A nanobody against a DUF4087 domain-containing protein

A tryptophan on a strand of the target lay beneath the starting nanobody's CDR2, with a tyrosine and an aspartate nearby. The target was a DUF4087 domain-containing protein from Alphaproteobacteria. None of these nanobodies was made or assayed, so every structure and outcome is a prediction.

Target sequence: MKGALLAMAVGLLAATSAGAAENRCGWYVNPTPGNWYLTDRDGDWWMRSQGGMEAEGFDNAPAFDEKQYVKLQPNGYGYGCACLSVDTDAANGNITRIYSGKILPLSRCRNDKALKKPE

Starting nanobody: QVQLQESGGGLVQPGGSLRLSCAASGSISDFYLMGWYRQAPGKQREQVATILRSGNAKYADSVKGRFTISRDNAKNTVYLQMNSLKPEDTAVYYCNALYLSEGELFEPSWGQGTQVTVSS

The two are predicted to dock like this:
Amino acid sequence: MKGALLAMAVGLLAATSAGAAENRCGWYVNPTPGNWYLTDRDGDWWMRSQGGMEAEGFDNAPAFDEKQYVKLQPNGYGYGCACLSVDTDAANGNITRIYSGKILPLSRCRNDKALKKPE
Amino acid sequence: QVQLQESGGGLVQPGGSLRLSCAASGSISDFYLMGWYRQAPGKQREQVATILRSGNAKYADSVKGRFTISRDNAKNTVYLQMNSLKPEDTAVYYCNALYLSEGELFEPSWGQGTQVTVSS
């Protein structure tokens, strides 16, 4: 998995290099109203915070798949596993733009030893 | 069950500072996500600041650059440093969290909060 992040270490370079989309895969989390982030091998990446930032193209983020989703609360909110095509700002821990994304089976994230489990 | 207790509110002049504390009772292995919220009379509760387990924090636009959220994991305590306070910051401030206990995530009941009053 470190090798998949070689192109994603471009993510560090992309803080200065606009236009090159990054493919980032990990836990795709909406834990509370208005708060969205992706946790991958490199850390946490905010996509949206309530009353604050929102990535350009947030509506391009994938909808959760009920078969590949873990509820955190009875009334909704939870997480899945996803790969997203994004721009990032590593200095601030932000996804600044979302181009597209795909929900993955939960096992992809659960079996990834480089990811800290949300549970 | 984990309980959260806010403290540190008070009366302060515009431009002043306060530091709020949110202490968790009981033993928890990790805070998953924690935040500070506020509610002014006649308004809905709004998120002010949030911090992930990694330390990555975000702020409402209305407080960005003035407030700083931080956490002390050893003490199970989260702080909100509020600088350059304005009358519009007057509210009851609450903390809340998602925490991991026995392999499950929980959201504690909201506490009483701590009043912050910024008066000219």
């Amino acid at each position: 998995m470190k090798g998949a992040l070689l192109a994603m270490a471009v993510g560090l370079l992309a803080a200065t290099s606009a236009g090159a989309a990054e493919n980032r895969c990990g836990w795709y989390v909406n834990p509370t109203p208005g708060n969205w982030y992706l946790t991958d091998r490199d850390g946490d990446w905010w996509m949206r915070s309530q009353g604050g930032m929102e990535a350009e193209g947030f509506d391009n983020a994938p909808a959760f798949d009920e078969k590949q989703y873990v509820k955190l609360q009875p009334n909704g909110y939870g997480y899945g596993c996803a790969c997203l095509s994004v721009d990032t700002d590593a200095a601030n821990g932000n996804i600044t733009r979302i181009y597209s994304g795909k929900i993955l089976p939960l096992s992809r994230c659960r079996n990834d030893k480089a990811l800290k489990k949300p549970e | 069950q984990v309980q959260l207790q806010e403290s540190g509110g008070g009366l302060v002049q515009p431009g002043g500072s306060l530091r709020l504390s949110c202490a968790a009772s009981g033993s928890i292995s990790d805070f998953y996500l924690m935040g500070w919220y506020r509610q002014a009379p006649g308004k809905q509760r709004e998120q002010v600041a949030t911090i992930l387990r990694s330390g990555n924090a975000k702020y409402a636009d209305s407080v960005k650059g003035r407030f700083t959220i931080s956490r002390d994991n050893a003490k199970n305590t989260v702080y909100l440093q509020m600088n350059s306070l304005k009358p519009e910051d007057t509210a009851v401030y609450y903390c809340n969290a998602l925490y991991l206990s026995e392999g499950e995530l929980f959201e504690p009941s909201w506490g009483q909060g701590t009043q912050v009053t910024v008066s000219s």

Residues are numbered sequentially along each chain, not by an antibody scheme. At the start, binder T50, L52, N56 and K58 of CDR2 all touched that tryptophan, target W46. Framework Q47 and D61 met the target loop at Q50 to G52, while CDR1 and CDR3 reached target T32, L72, P118 and E119. Each design carried replacements in the binder and was compared with the reference, the best design up to that point.

The first design combined R53→E, N56→W and L100→F, and was far inferior by the score. No binding pose could be assigned with confidence. N56 had hydrogen-bonded to target W46 and the backbone of D44 and G93, whereas R53 had only grazed target K117 and P118, and L100 had leaned on E119. Crowding by tryptophan at 56 was a plausible cause, though the replacements were not separated.

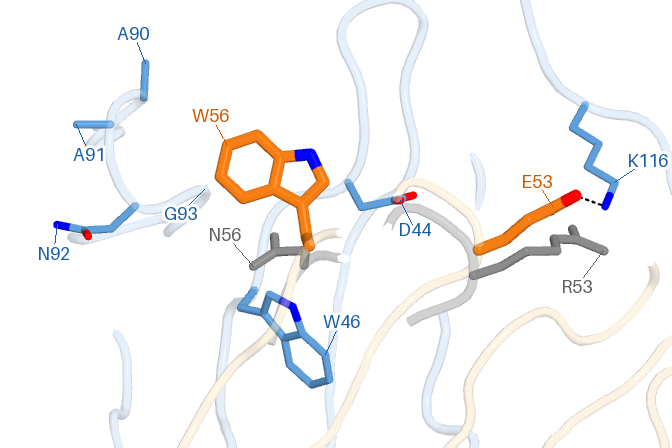
N56→W and R53→E near target D44, W46, G93 and K116, with old side chains gray, new ones orange and target residues blue. These views use one predicted model apiece and draw its polar contacts as dashes; the discussion ignores those that don't recur across predictions.

P108→N, in CDR3, was expected to hurt badly. The proline had no lasting contact with the target, yet the model could not place the variant reliably. Proline restricts the backbone and may have shaped the loop, but the contacts did not explain the result.

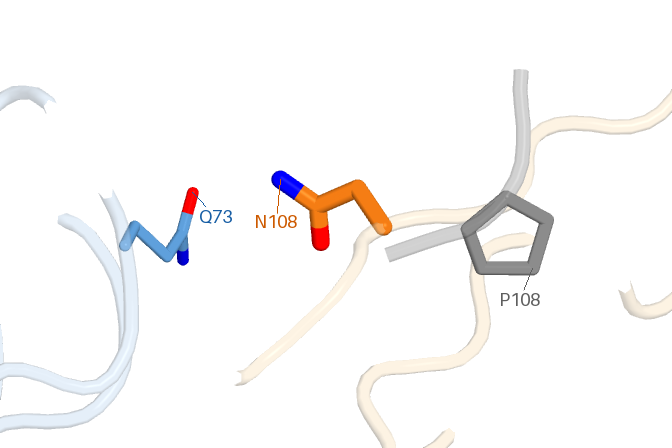
P108→N near target Q73, with the variant laid onto the earlier pose.

With K58→L, the design fell far below the reference by the score, and its pose became uncertain. The lysine had rested against target W46, S49 and M53 and hydrogen-bonded to N94 and the backbone of N92. Leucine keeps the hydrocarbon character but is shorter and has no polar tip, which probably mattered here.

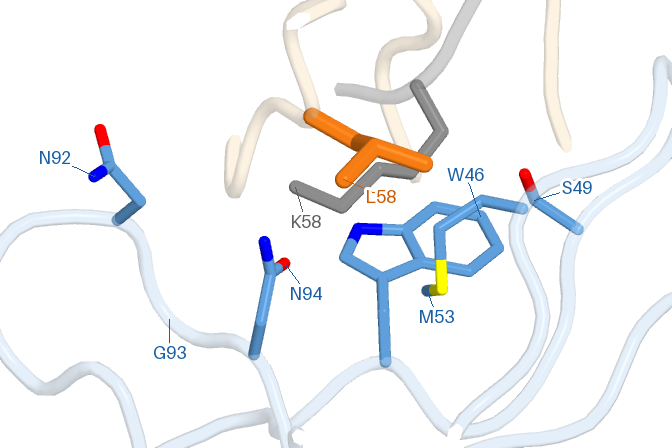
K58→L among target W46, S49, M53, N92 and N94.

L52→F together with S54→K was also expected to hurt greatly, and gave no dependable pose. L52 had nestled against target Y37, D44 and W46, while S54 hydrogen-bonded to D44. Lysine might seem a natural partner for that aspartate, but both new side chains were larger, and either could have disrupted a close fit.

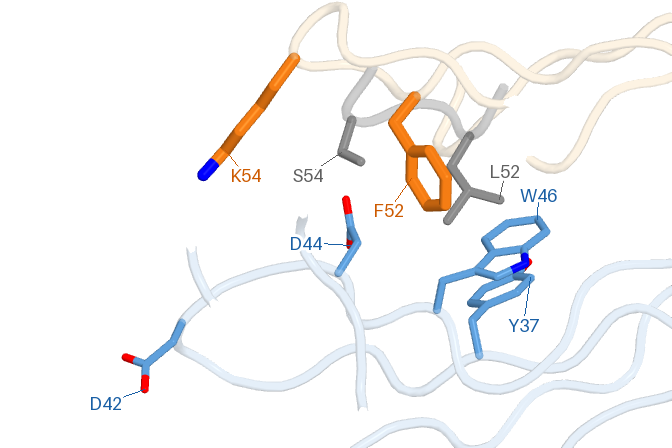
L52→F and S54→K beside target Y37, D44 and W46.

F106→Y left the score about level. Neither ring held a steady contact with the target, so the added hydroxyl apparently had little to do. The starting design remained the reference.

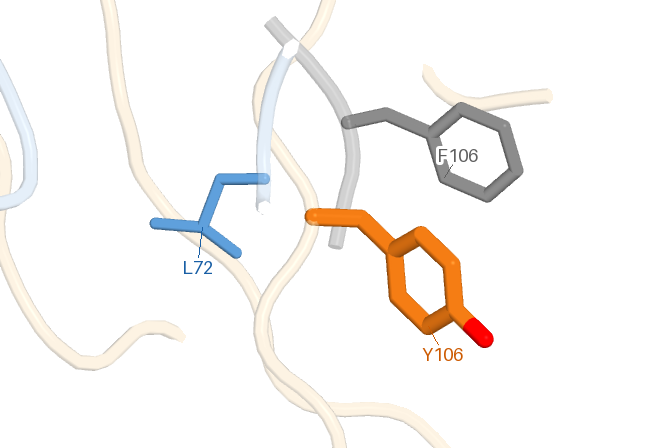
F106→Y near target L72.

Pairing L100→V with L105→I was expected to make little difference. Isoleucine kept the nonpolar contact with target L72, while the shorter valine lost touch with E119. That suggested the contact with E119 was worth little. Neither replacement was kept.

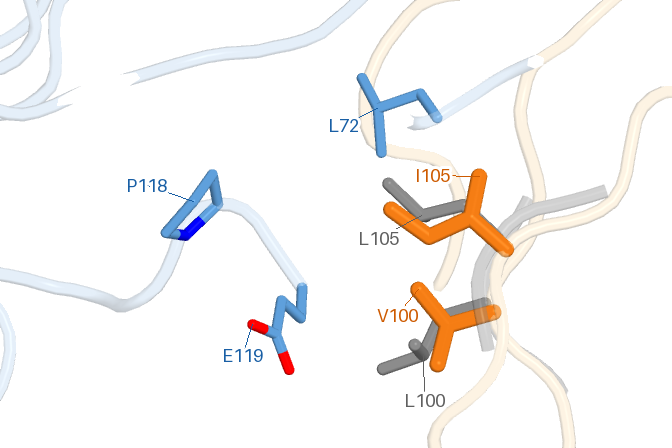
L105→I and L100→V near target L72, P118 and E119.

The design with L100→D and P108→I was inferior by the score. The aspartate exchanged the contact with target E119 for a salt bridge to K117, and the isoleucine reached L72 and Q73. The pose shifted, however. Binder L33 came against target Y37 and W46, and binder Y37 hydrogen-bonded to target T32, but S54 and N56 lost hydrogen bonds to target D44 and W46. The new contacts seemingly did not repay the disturbance to CDR2.

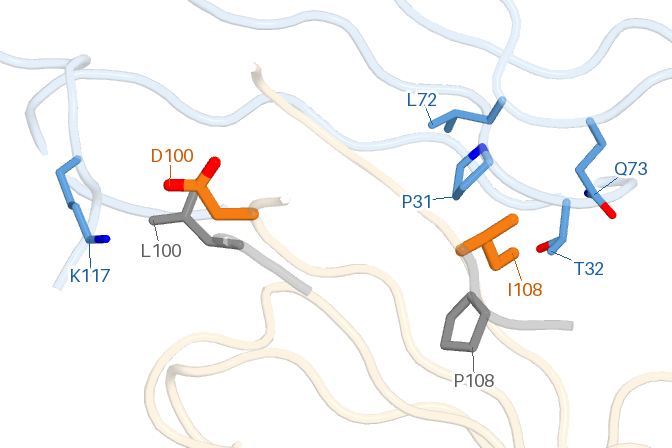
P108→I and L100→D near target L72, Q73 and K117, with the old binder laid onto the new pose.

T50→N with S54→A was expected to hurt considerably. Asparagine still touched target W46, but alanine had no hydroxyl to offer D44. The binder moved, bringing its Y32 to target T39 and its L33 to target Y37 and W46. N56 lost a hydrogen bond to target W46, K58 lost its bond to N92, and L98 left target T32. Either replacement could have loosened CDR2.

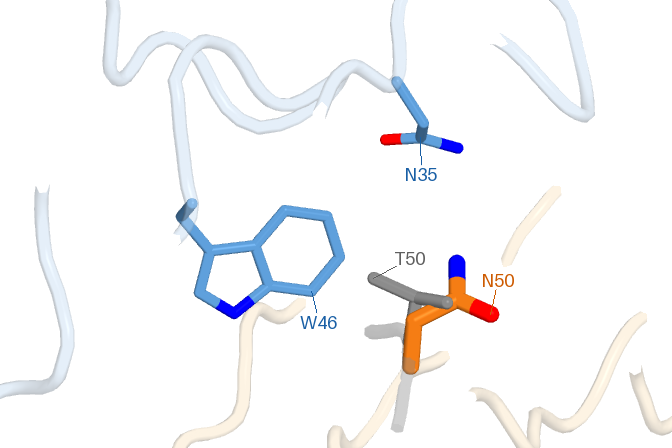
T50→N beside target N35 and W46.

On its own, L52→Y was far inferior by the score. The model found no convincing arrangement for the complex. The space bounded by target Y37, D44 and W46 appeared to suit a compact aliphatic side chain better than a long, rigid ring.

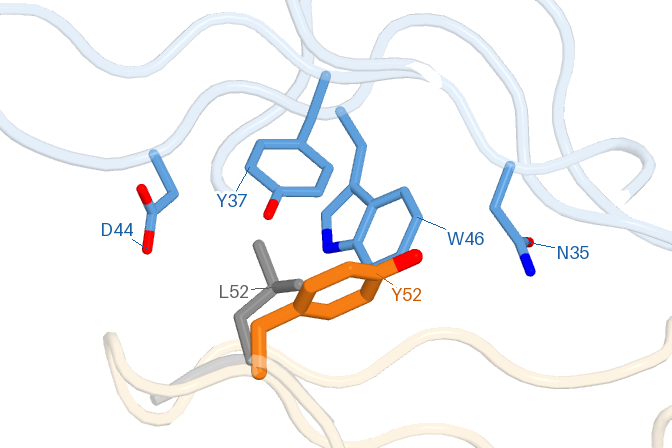
L52→Y near target Y37, D44 and W46, with the variant laid onto the earlier pose.

K58→F was expected to hurt severely, and again the pose was unresolved. A phenyl ring could in principle stack with target W46, but it cannot supply the lysine's hydrogen bonds to N92 and N94. As with leucine, a purely nonpolar side chain seemed a poor match.

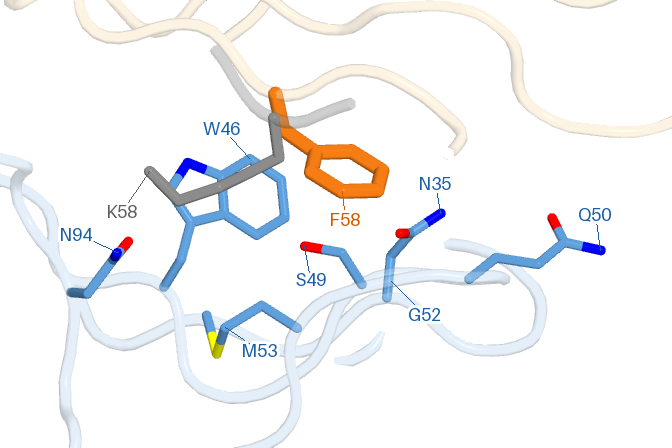
K58→F among target W46, S49, M53 and N94.

N56→S combined with F106→Y was superior by the score and became the reference. Serine kept a hydrogen bond to target W46 but gave up the asparagine's bonds to the backbone of D44 and G93. Y106 still had no steady partner, binder Y32 gained contact with target P31, and K58 lost M53. Since F106→Y alone had been neutral, the serine probably supplied the gain. A smaller residue may have let CDR2 settle more comfortably, despite making fewer bonds.

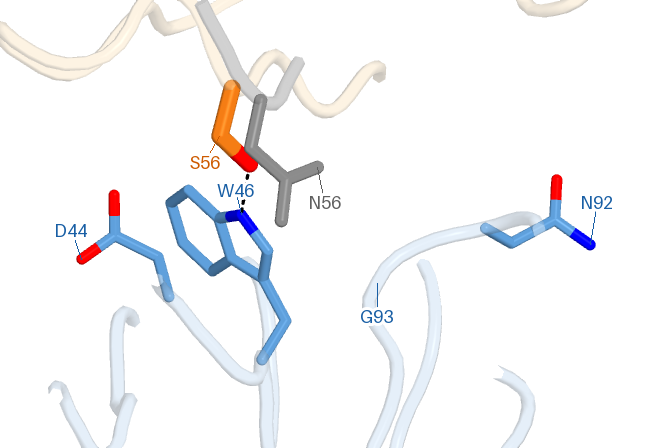
N56→S beside target D44, W46, N92 and G93.

Against this new reference, L52→F with S54→N was expected to hurt markedly. No trustworthy pose emerged to replace the leucine's fit against target Y37, D44 and W46 or the serine's bond to D44. Asparagine can hydrogen-bond, but it came with another ring at 52, so its own effect was unknown.

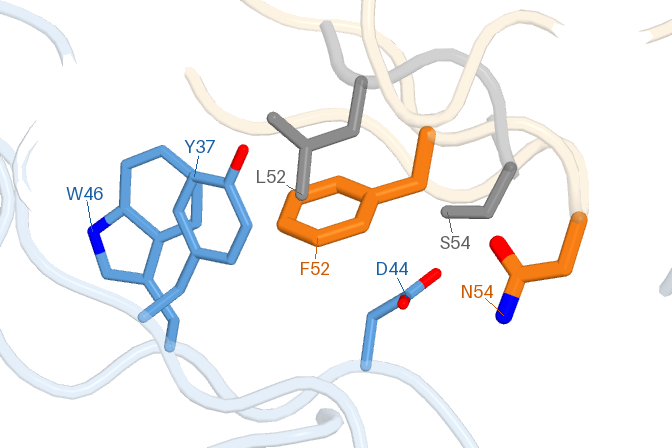
L52→F and S54→N beside target Y37, D44 and W46.

L52→M and S54→T gave a design far inferior by the score. Methionine still touched target Y37, D44 and W46, threonine still bonded to D44, and the only loss was binder L33's contact with target P31. The contacts did not account for so large a drop, although exact side-chain shape may have mattered.

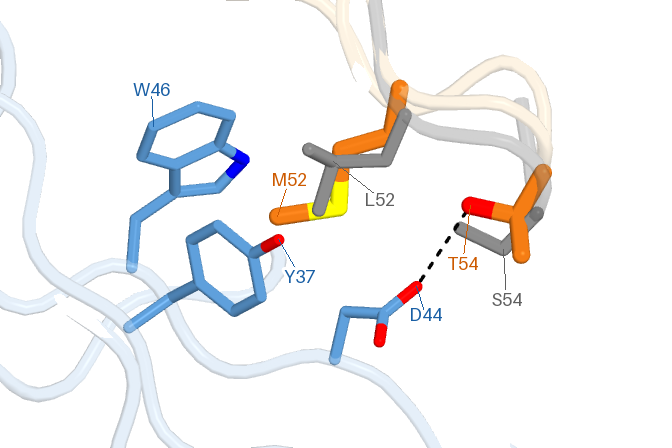
L52→M and S54→T beside target Y37, D44 and W46.

In CDR1, Y32→M was expected to help, and it was carried into the reference. The tyrosine had pressed against target V29, P31, L72 and P118, whereas methionine only brushed V29, Y37 and P118. A flexible chain may have suited this largely nonpolar patch better than a ring, but the lighter contacts alone did not explain the gain.

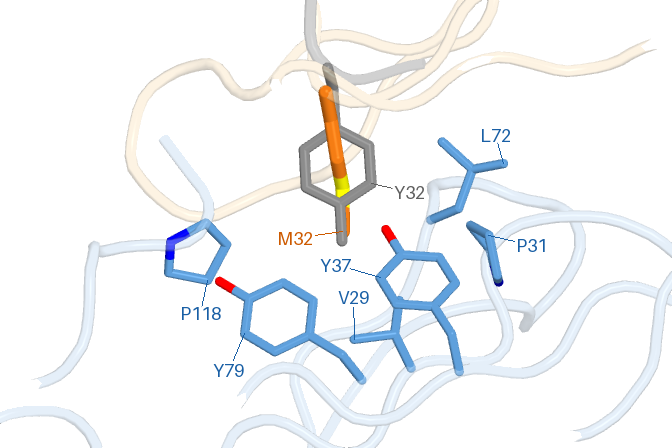
Y32→M among target V29, P31, Y37, L72 and P118.

A design carrying L52→F and L100→E was far inferior by the score and could not be positioned with confidence. L100 had lain against target P118 and E119, where a glutamate might be repelled. Still, every design with a ring at 52 had lost its pose, which made crowding near target Y37 and W46 the likelier cause.

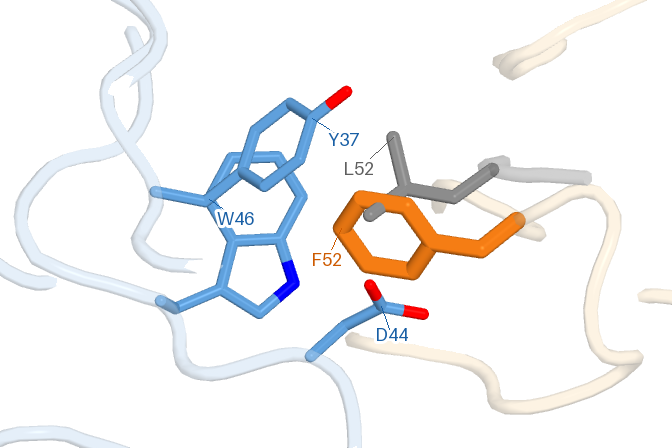
L52→F beside target Y37, D44 and W46.

S54→K, L105→R and Y106→W were together expected to hurt a great deal. The pose was again in doubt. Lysine removed the small hydroxyl partner of target D44, arginine put a charge where L105 had met target L72, and tryptophan enlarged a ring that had only skimmed L72 and Q73. The cost could not be assigned to any one of them.

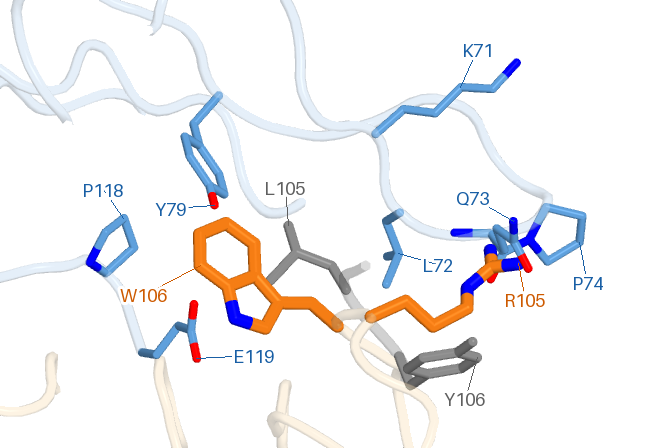
L105→R and Y106→W near target L72, Q73 and P118, with the variant laid onto the earlier pose.

The combination of K58→Q, E104→G and L105→P was roughly even with the reference by the score and was not adopted. Glutamine kept the contacts with target W46 and S49 and the hydrogen bond to N94, losing the bond to N92. Position 104 stayed free of the target, and P105 met target P74 instead of L72. Y106 took up L72 through contact and a backbone hydrogen bond, and M32 reached target P31. These gains may have masked a cost, but position 58 appeared to need length and a polar tip more than a charge.

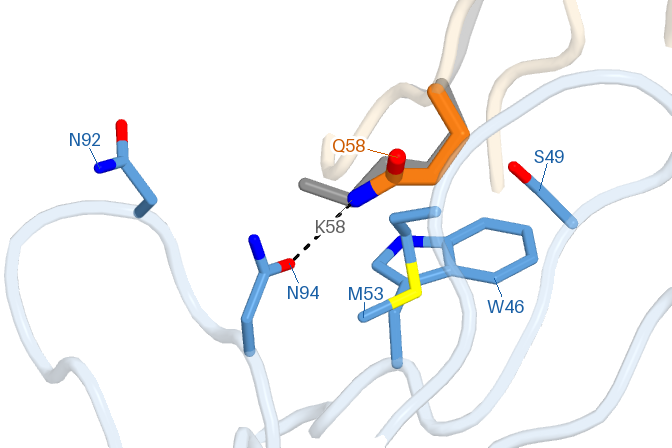
K58→Q among target W46, S49, M53, N92 and N94.

S56→I was expected to hurt substantially. Isoleucine lay against target D44 and W46 but could not make the serine's hydrogen bond to W46. Taken with the tryptophan and asparagine seen earlier, this pointed to a preference for a small, polar residue at 56.

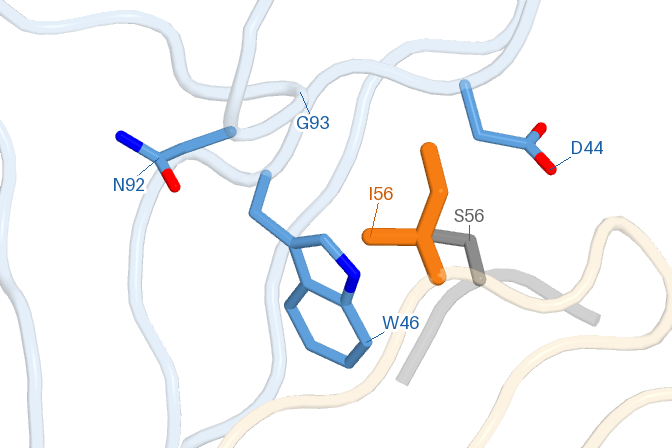
S56→I beside target D44, W46, N92 and G93.

L33→I, R53→H and P108→N produced a design superior by the score, and all were kept. Isoleucine retained target P31 and added N35. Histidine gave up the hydrogen bond that R53 had by then formed with the backbone of target P118, while N108 bonded to target Q73. Y106 gained contact with target L72 and a bond to the P118 backbone, as L105 left L72. No single replacement could be credited. P108→N alone had been very unfavorable in the starting design, so its effect seemed to depend on the surrounding sequence.

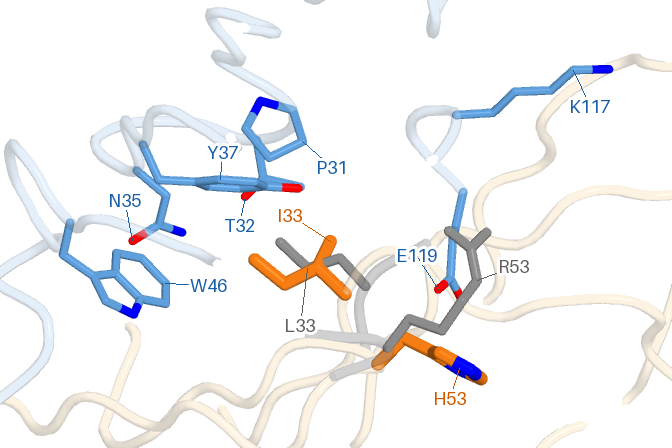
L33→I and R53→H near target P31, N35, K117 and E119.

That design was the best overall. It carried Y32→M, L33→I, R53→H, N56→S, F106→Y and P108→N, was far superior to the start by the score, and had a confidently predicted interface.

Final nanobody: QVQLQESGGGLVQPGGSLRLSCAASGSISDFMIMGWYRQAPGKQREQVATILHSGSAKYADSVKGRFTISRDNAKNTVYLQMNSLKPEDTAVYYCNALYLSEGELYENSWGQGTQVTVSS

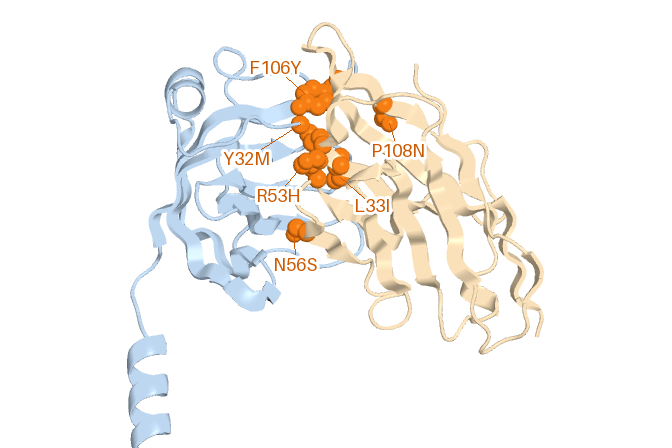
The whole final complex, with the target pale blue, the binder pale orange and side chains that differ from the start as orange spheres.

The predictions favored a closely fitted CDR2 over target Y37, D44 and W46. That meant leucine at binder position 52, serine at 54 facing D44, serine at 56 bonding to W46, and a long, polar-tipped residue at 58 reaching N94, with lysine retained and glutamine apparently tolerated. T50 also stayed against W46, while framework Q47 and D61, never varied, held target N35, Q50 and G51. Around this core, the favored design placed nonpolar M32, I33 and L98 against the patch formed by target P31, L72 and P118, and used Y106 and N108 for hydrogen bonds to the P118 backbone and Q73.

The predictions argued against rings at binder position 52, bulky nonpolar residues at 56 and purely nonpolar ones at 58. Every design that altered S54 also fared badly, though it was never changed alone. CDR3 was more permissive but depended on context, and added contacts there were not expected to help when the hydrogen bonds of CDR2 were lost in exchange.